# Shaping a nanobody against a Flavobacteriaceae RNA-binding protein

Target, an RNA-binding protein from a Flavobacteriaceae bacterium (possibly a single domain): MTKNYKIKKVSSVIKDIINQEQLIDGINNIKVINSWKKIVGKNIISYTTNMKFINGNLHIKLKSAPLRNELNFNKQNLLNEINEDLKEKIVKKIIFN

Starting binder, a 118-residue nanobody: EVQLVESGGGLVQAGGSLRLSCAASGSISSFSLMRWYRQAPGKQRELVASINDEGYKYYVDSVKGRFTISRDNAENTLYLQMNSLKPEDTAVYYCWDGDLVLEGSSYWGQGTQVTVSS

This is the structural model for those sequences.
Amino acid sequence: MTKNYKIKKVSSVIKDIINQEQLIDGINNIKVINSWKKIVGKNIISYTTNMKFINGNLHIKLKSAPLRNELNFNKQNLLNEINEDLKEKIVKKIIFN
Amino acid sequence: EVQLVESGGGLVQAGGSLRLSCAASGSISSFSLMRWYRQAPGKQRELVASINDEGYKYYVDSVKGRFTISRDNAENTLYLQMNSLKPEDTAVYYCWDGDLVLEGSSYWGQGTQVTVSS
Repeated sequence: MTKNYKIKKVSSVIKDIINQEQLIDGINNIKVINSWKKIVGKNIISYTTNMKFINGNLHIKLKSAPLRNELNFNKQNLLNEINEDLKEKIVKKIIFN
Repeated sequence: EVQLVESGGGLVQAGGSLRLSCAASGSISSFSLMRWYRQAPGKQRELVASINDEGYKYYVDSVKGRFTISRDNAENTLYLQMNSLKPEDTAVYYCWDGDLVLEGSSYWGQGTQVTVSS
């Protein structure tokens, strides 16, 4: 019996690591977006034209300038609300466009 | 134009309780984000509690376990039950309505004073 089953090629190990990171990023993306929707509720979500979460940054595009300005003024509270809902500090920054 | 009116403030001793109410001069949407803020003298307005249209509630750490936010959709009224009050809770309390932000109306109430004596 050879010991080849214990040794993976370097390229295979790198692919396994990348696939796990992509899955974790995908799960965190879903968690963060769902947490935002939960916190702000249905009416504010209906004014959201785009949301994405990339590298700790939650990007939110709103079709209402007054709403965008108000939420941006309070973005630190919103960030804390999301991370407390998730019970971990996943979101580092909120960016309103 | 809709205006928010807070009530229920007053002078209370430490350890006491107060219940704040927020009513609109028109209808409050049943599907909105509503919040309580407070502002102590010489300080910035700070968030206290939040409730969304599905009943999800959020509290800042300084009031967790002592304050309860709620809403009565039939009466279109927002409430804040404040128990175990501390002198640090002394502030003017304001309600806030996310639907009024969307409509470009006055989304802040005029405030109600809460004073907690030691």

The site is mostly helical. One stretch of the target, K38 to Y47, mixes lysines with hydrophobic and polar side chains. Another, P66 to D85, runs from a hydrophobic patch into a surface rich in asparagines and acids. The nanobody meets them with its three CDR loops and some framework residues.

Residues are numbered sequentially along each chain, not by an antibody scheme. Every mutation is in the binder, and each trial is compared with the template, the best design so far. All structures and binding outcomes here come from computation, not experiment.

## Trial 1: G98L

G98, in CDR3, has no side chain and makes no lasting contact with the target. With leucine here, the design is predicted to bind far better and becomes the template.

L98 rests against target L67 and E70, and the pose shifts. Binder R35 gains a hydrogen bond to target N74, and binder N52 one to the backbone of target I39, although L33 and W96 give up contacts. Leucine probably helps by covering exposed nonpolar surface and reseating the binder.

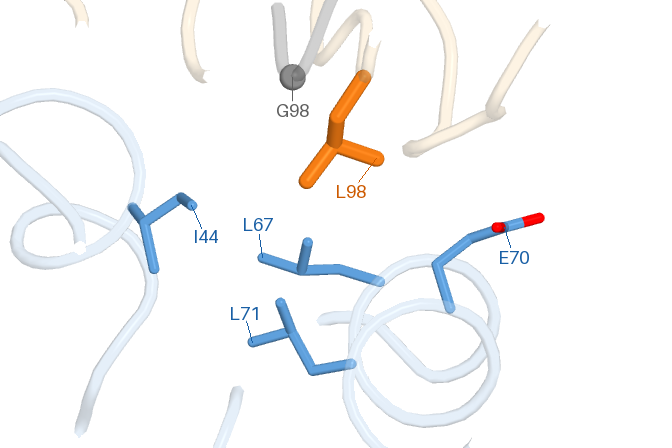
G98L beside target I44, L67, E70 and L71, with the old side chain in gray, the new in orange and target residues in blue. Dashes in these pictures mark polar contacts in a single prediction; some don't hold up in repeat predictions, and the text doesn't count them.

## Trial 2: E54D/S105A

E54, in CDR2, lies against target K42 and hydrogen-bonds to its backbone, while S105, in CDR3, only grazes target E70. The pair is predicted to be advantageous, and both mutations enter the template.

D54 keeps the old contacts and adds a salt bridge to K42, as does its neighbor D53. A105 remains peripheral. The shorter acid may place its charge better against the lysine, though neither mutation is tested alone.

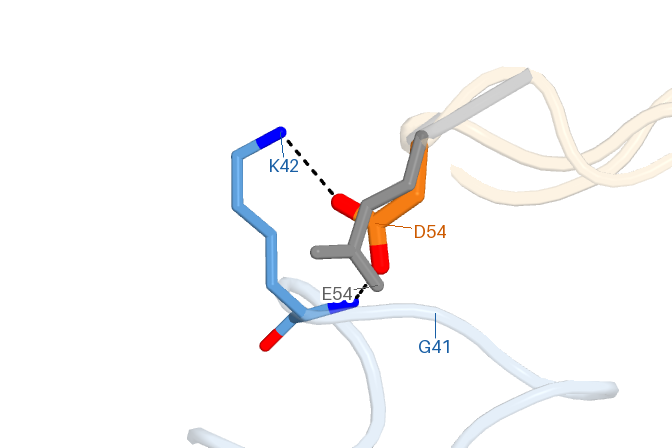
E54D beside target G41 and K42.

## Trial 3: F31M/R35T

In CDR1, the backbone of F31 hydrogen-bonds to target N43. R35 hydrogen-bonds to target N74 and forms a salt bridge with E81. This variant is predicted to bind far worse, so the template stands.

No reliable pose emerges, leaving no new contacts to examine. Methionine could in principle keep a backbone bond, whereas threonine has neither the reach nor the charge of arginine. R35T is therefore the likelier culprit.

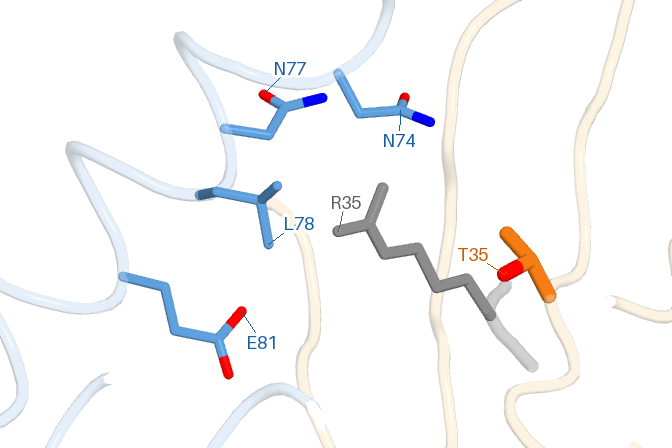
R35T with target N74, N77, L78 and E81.

## Trial 4: R35S/D53T

R35 links target N74 and E81. D53, in CDR2, sits against target G41 and N43, hydrogen-bonds to N43 and the K42 backbone, and pairs with the charge of K42. Replacing both is predicted to be severely damaging, and neither mutation is kept.

S35 loses hold of the target, T53 merely brushes N43, and the backbone bond from binder F31 disappears. The binder probably suffers from losing charged anchors on both stretches of the site at once.

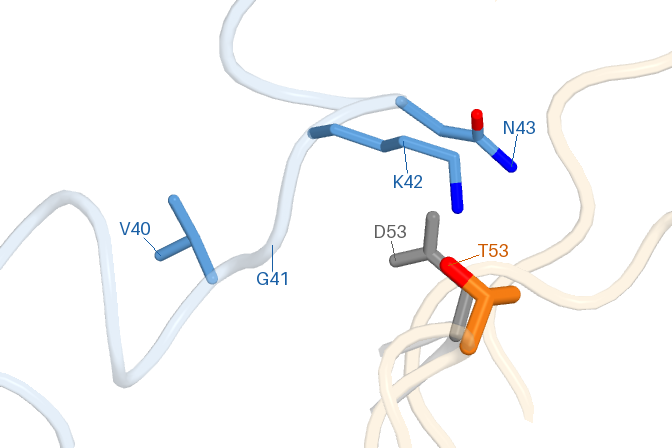
D53T near target V40, G41, K42 and N43.

## Trial 5: N52W

N52, in CDR2, hydrogen-bonds to the backbone of target K38 and I39 and touches V40. The tryptophan variant is predicted to bind far worse and is dropped.

It cannot be placed on the target with confidence. A small amide can approach a backbone closely, while a bulky indole probably neither fits this space nor reproduces those bonds.

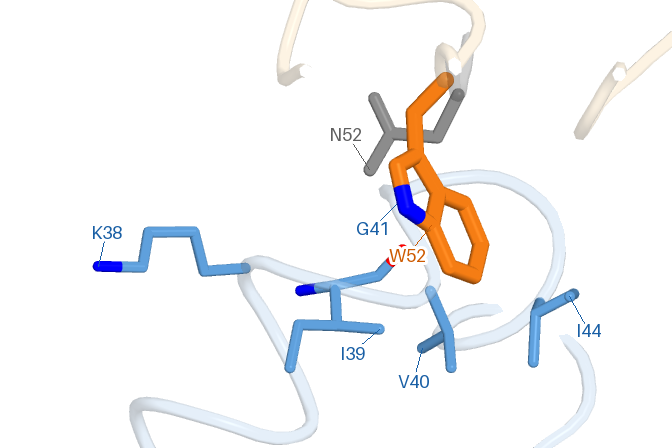
N52W laid onto the template's pose, with target K38, I39, V40, G41 and I44.

## Trial 6: Y58R/A105N

Y58, in CDR2, lies along target E81 and E84 and hydrogen-bonds to E84. A105 sits at the fringe of target E70. Together the mutations are predicted to be highly damaging, and the template is unchanged.

R58 forms salt bridges with target E84 and D85, while N105 makes no steady contact. Elsewhere, binder L47 leaves target N77 and D53 loses its salt bridge to K42. The contacts do not clearly explain so large a drop. Exposed salt bridges may be a poor trade for an aromatic ring, but A105N could also contribute.

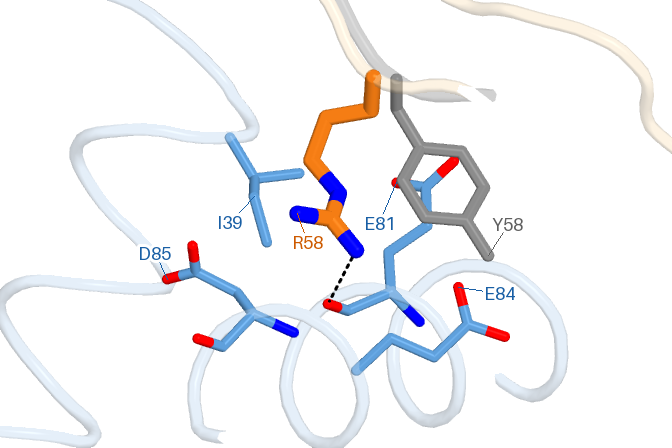
Y58R among target I39, E81, E84 and D85.

## Trial 7: N52A

N52 holds the backbone of target K38 and I39, next to V40. Trimmed to alanine, it gives a design predicted to bind far worse, which is set aside.

A52 only skims target K38 through G41, and binder F31 and D54 also lose hydrogen bonds. Alanine should fit easily, so together with trial 5 this suggests that the position needs a hydrogen-bonding group as well as modest size.

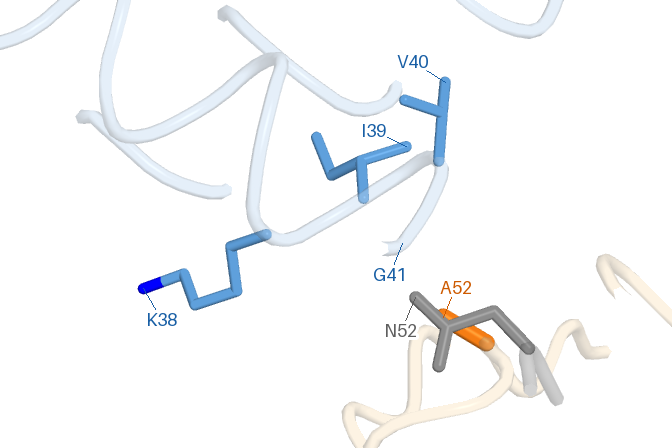
N52A facing target K38, I39, V40 and G41.

## Trial 8: R35L/G104E

R35 engages target N74 and E81, while G104, in CDR3, lightly touches target P66, L67 and E70. The prediction is for far worse binding, and the template stays.

The variant has no dependable pose. Leucine cannot replace arginine's polar interactions, and E104 would bring bulk and negative charge close to target E70. Either could account for the result.

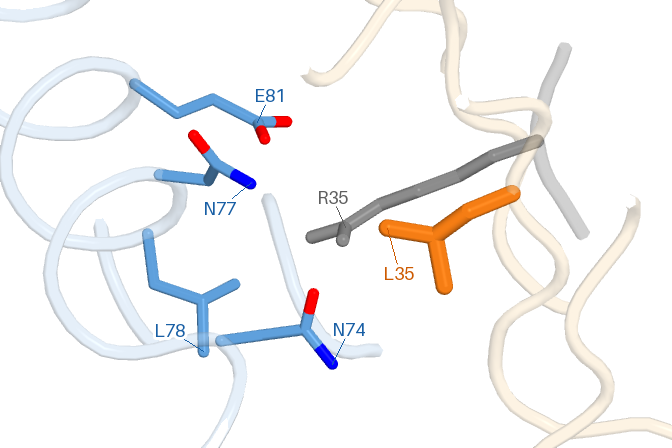
R35L with target N74, N77, L78 and E81.

## Trial 9: S50Q/D99G

S50, in CDR2, just reaches target E81, and D99, in CDR3, has no steady partner in the template. This design is predicted to bind better, and both mutations are carried forward.

Q50 hydrogen-bonds to E81, while G99 makes no lasting contact. Binder L33 returns to target V40 and I44, and S32 bonds to N43, though F31 and D53 lose contacts. Glutamine's reach plausibly helps, but so might a more flexible, less acidic CDR3.

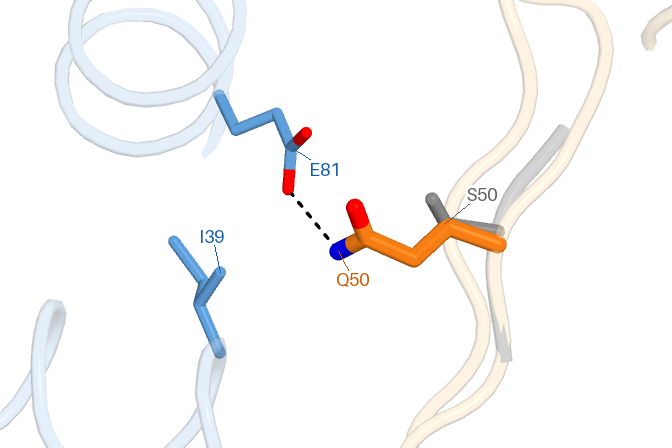
S50Q beside target I39 and E81.

## Trial 10: D54E/L98G

D54 forms a salt bridge with target K42, and L98 now leans on target E70 and N74. Restoring both starting residues is predicted to be strongly damaging, so D54 and L98 stay.

E54 still touches K42 but without the salt bridge, and G98 offers no steady contact. Binder L33 loses target V40, and R35 its bond to N74. Given trial 1, the missing leucine probably explains much of the decline.

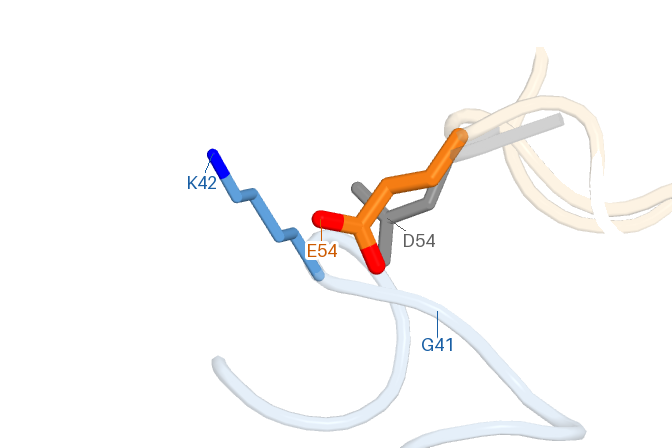
D54E next to target G41 and K42.

## Trial 11: L33F/L98I

L33, in CDR1, nestles against target V40 and I44, while L98 contacts target E70 and N74. The variant is predicted to bind worse, and the template keeps both leucines.

F33 extends to target I39 and L78, and I98 trades N74 for L71. Meanwhile, binder N52 loses close contact with target I39, and Y56 its hydrogen bond to D85. Both replacements are hydrophobic, so shape is the likely problem: the larger ring or isoleucine's early branch may disturb the fit.

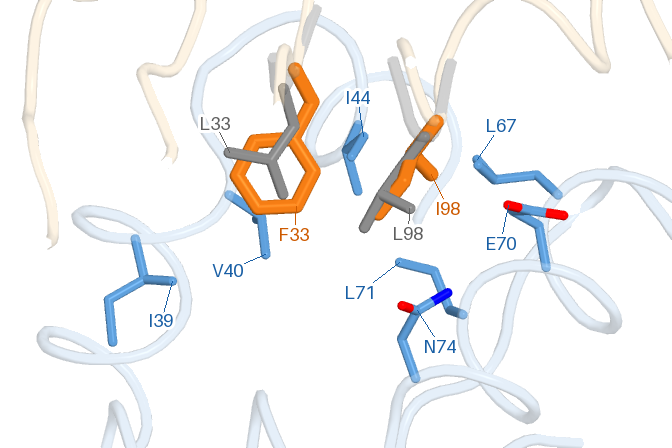
L33F and L98I with target I39, V40, I44, L67, E70, L71 and N74.

## Trial 12: N52S/D54S

N52 bonds to the backbone of target K38 and I39, and D54 pairs with target K42. The double serine is predicted to be tolerated, with essentially no change in binding, and the template is retained.

Both serines hydrogen-bond to the K38 backbone. Unlike alanine, serine at 52 remains polar, which may explain the contrast with trial 7. The D54 salt bridge appears dispensable in this pairing, perhaps because the new bond from S54 compensates.

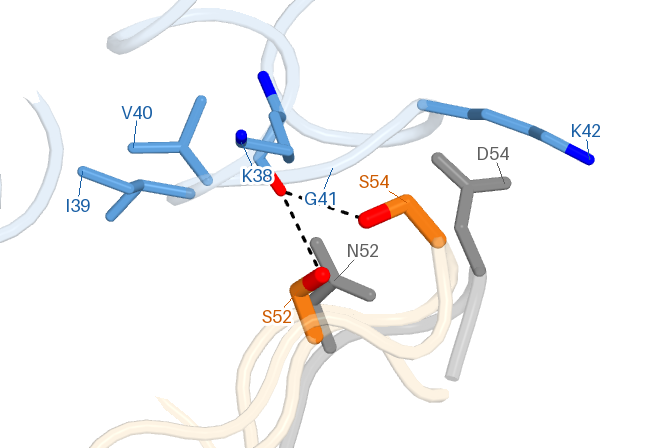
N52S and D54S along target K38, I39, V40, G41 and K42.

## Trial 13: L33W/N52W

L33 contacts target V40 and I44, and N52 fits against target K38 through G41. With tryptophan at both positions, the design is predicted to bind far worse and is discarded.

No trustworthy pose is found. Crowding is the likely cause, but N52W has a similar effect alone, so little can be learned about L33W.

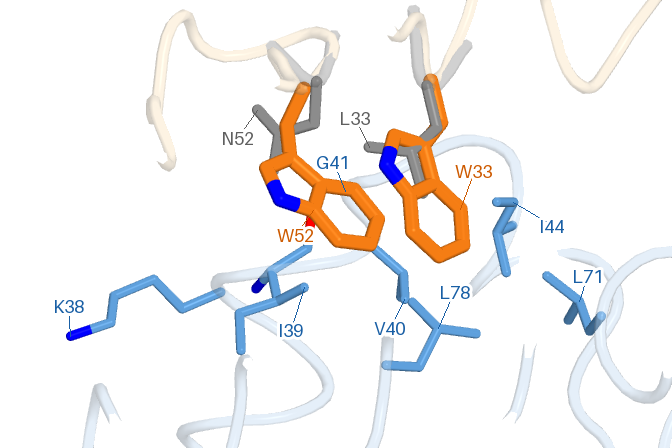
N52W and L33W laid onto the template's pose, with target K38, I39, V40, G41, I44, L71 and L78.

## Trial 14: R35E/Y56L

R35 meets target N74 and E81. Y56, in CDR2, covers target K38 and I39 and hydrogen-bonds to D85. These mutations are predicted to be very damaging and are not adopted.

The binding pose is uncertain. E35 would face target E81 with a like charge, and L56 lacks tyrosine's ring and hydroxyl. Repeated losses point to R35 as an anchor, although it is never mutated alone.

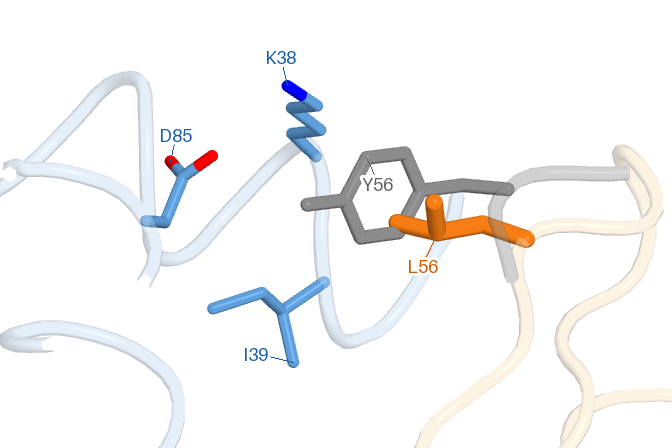
Y56L near target K38, I39 and D85.

## Trial 15: S32V/Y56H

S32, in CDR1, hydrogen-bonds to target N43, and Y56 spans target K38, I39 and D85. Far worse binding is predicted, leaving the template in place.

V32 touches N43 and I44, but H56 retains only K38, and binder L33 slips off target V40. Histidine may be too small and polar to cover I39, or the branched valine may displace its neighbors.

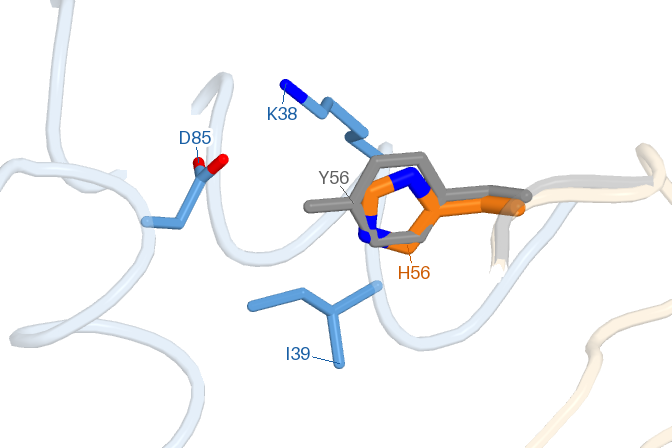
Y56H near target K38, I39 and D85.

## Trial 16: S32A/M34Q

S32 bonds to target N43, while M34, also in CDR1, has no lasting target contact. The combination is predicted to be advantageous and becomes the template.

A32 settles against target I44, and Q34 still makes no steady contact. Binder F31 and D54 regain hydrogen bonds, to target N43 and the K42 backbone respectively, while Y37 and Y56 lose theirs. Alanine may suit this small nonpolar space, though Q34 could act indirectly through the loop's shape.

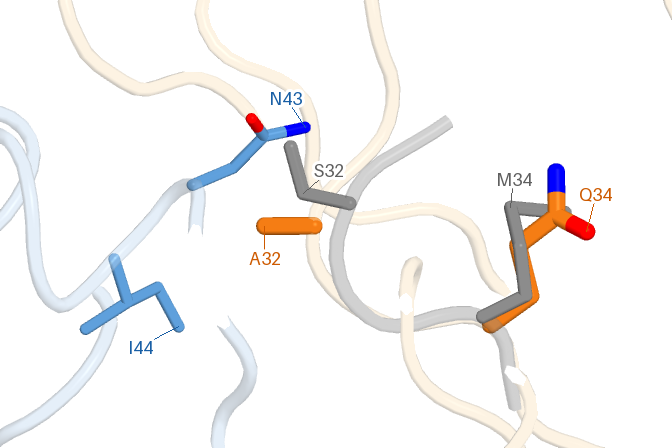
S32A and M34Q, with target N43 and I44.

## What the target wants

The best design comes from trial 16 and carries S32A/M34Q/S50Q/E54D/G98L/D99G/S105A. It has a confidently modelled interface and is predicted to bind far better than the start.

Final sequence: EVQLVESGGGLVQAGGSLRLSCAASGSISSFALQRWYRQAPGKQRELVAQINDDGYKYYVDSVKGRFTISRDNAENTLYLQMNSLKPEDTAVYYCWDLGLVLEGASYWGQGTQVTVSS

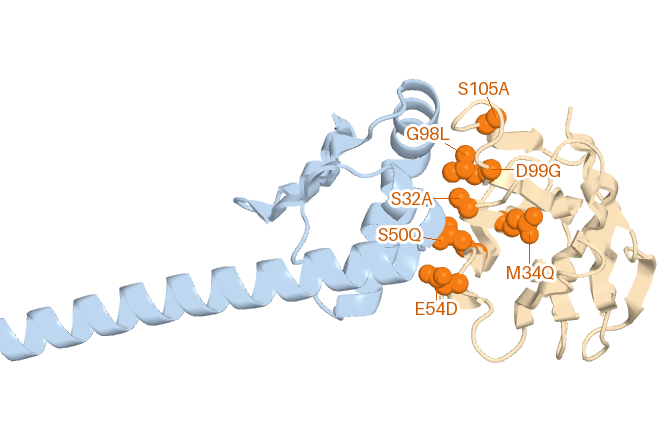
The final complex, with the target in pale blue, the binder in pale orange and side chains that differ from the start as orange spheres.

The predictions favor leucine at binder position 98, against target L67 and E70, the only gain traced to a single mutation. They also favor a compact hydrogen-bonding residue at 52, facing the backbone of target K38 and I39: asparagine, or serine when paired with S54.

Evidence from combined mutations supports R35 and Q50 reaching toward target E81, and aspartates at 53 and, less strictly, 54 beside target K42. The favored design also has alanine at 32 and leucine at 33 against target I44, and tyrosines at 56 and 58 over target K38/I39 and E81/E84 respectively.

The predictions argue against tryptophan or alanine at 52, glycine at 98, and giving up R35 or either tyrosine. Extra bulk and new salt bridges do not guarantee better predicted binding, especially when neighboring contacts are lost.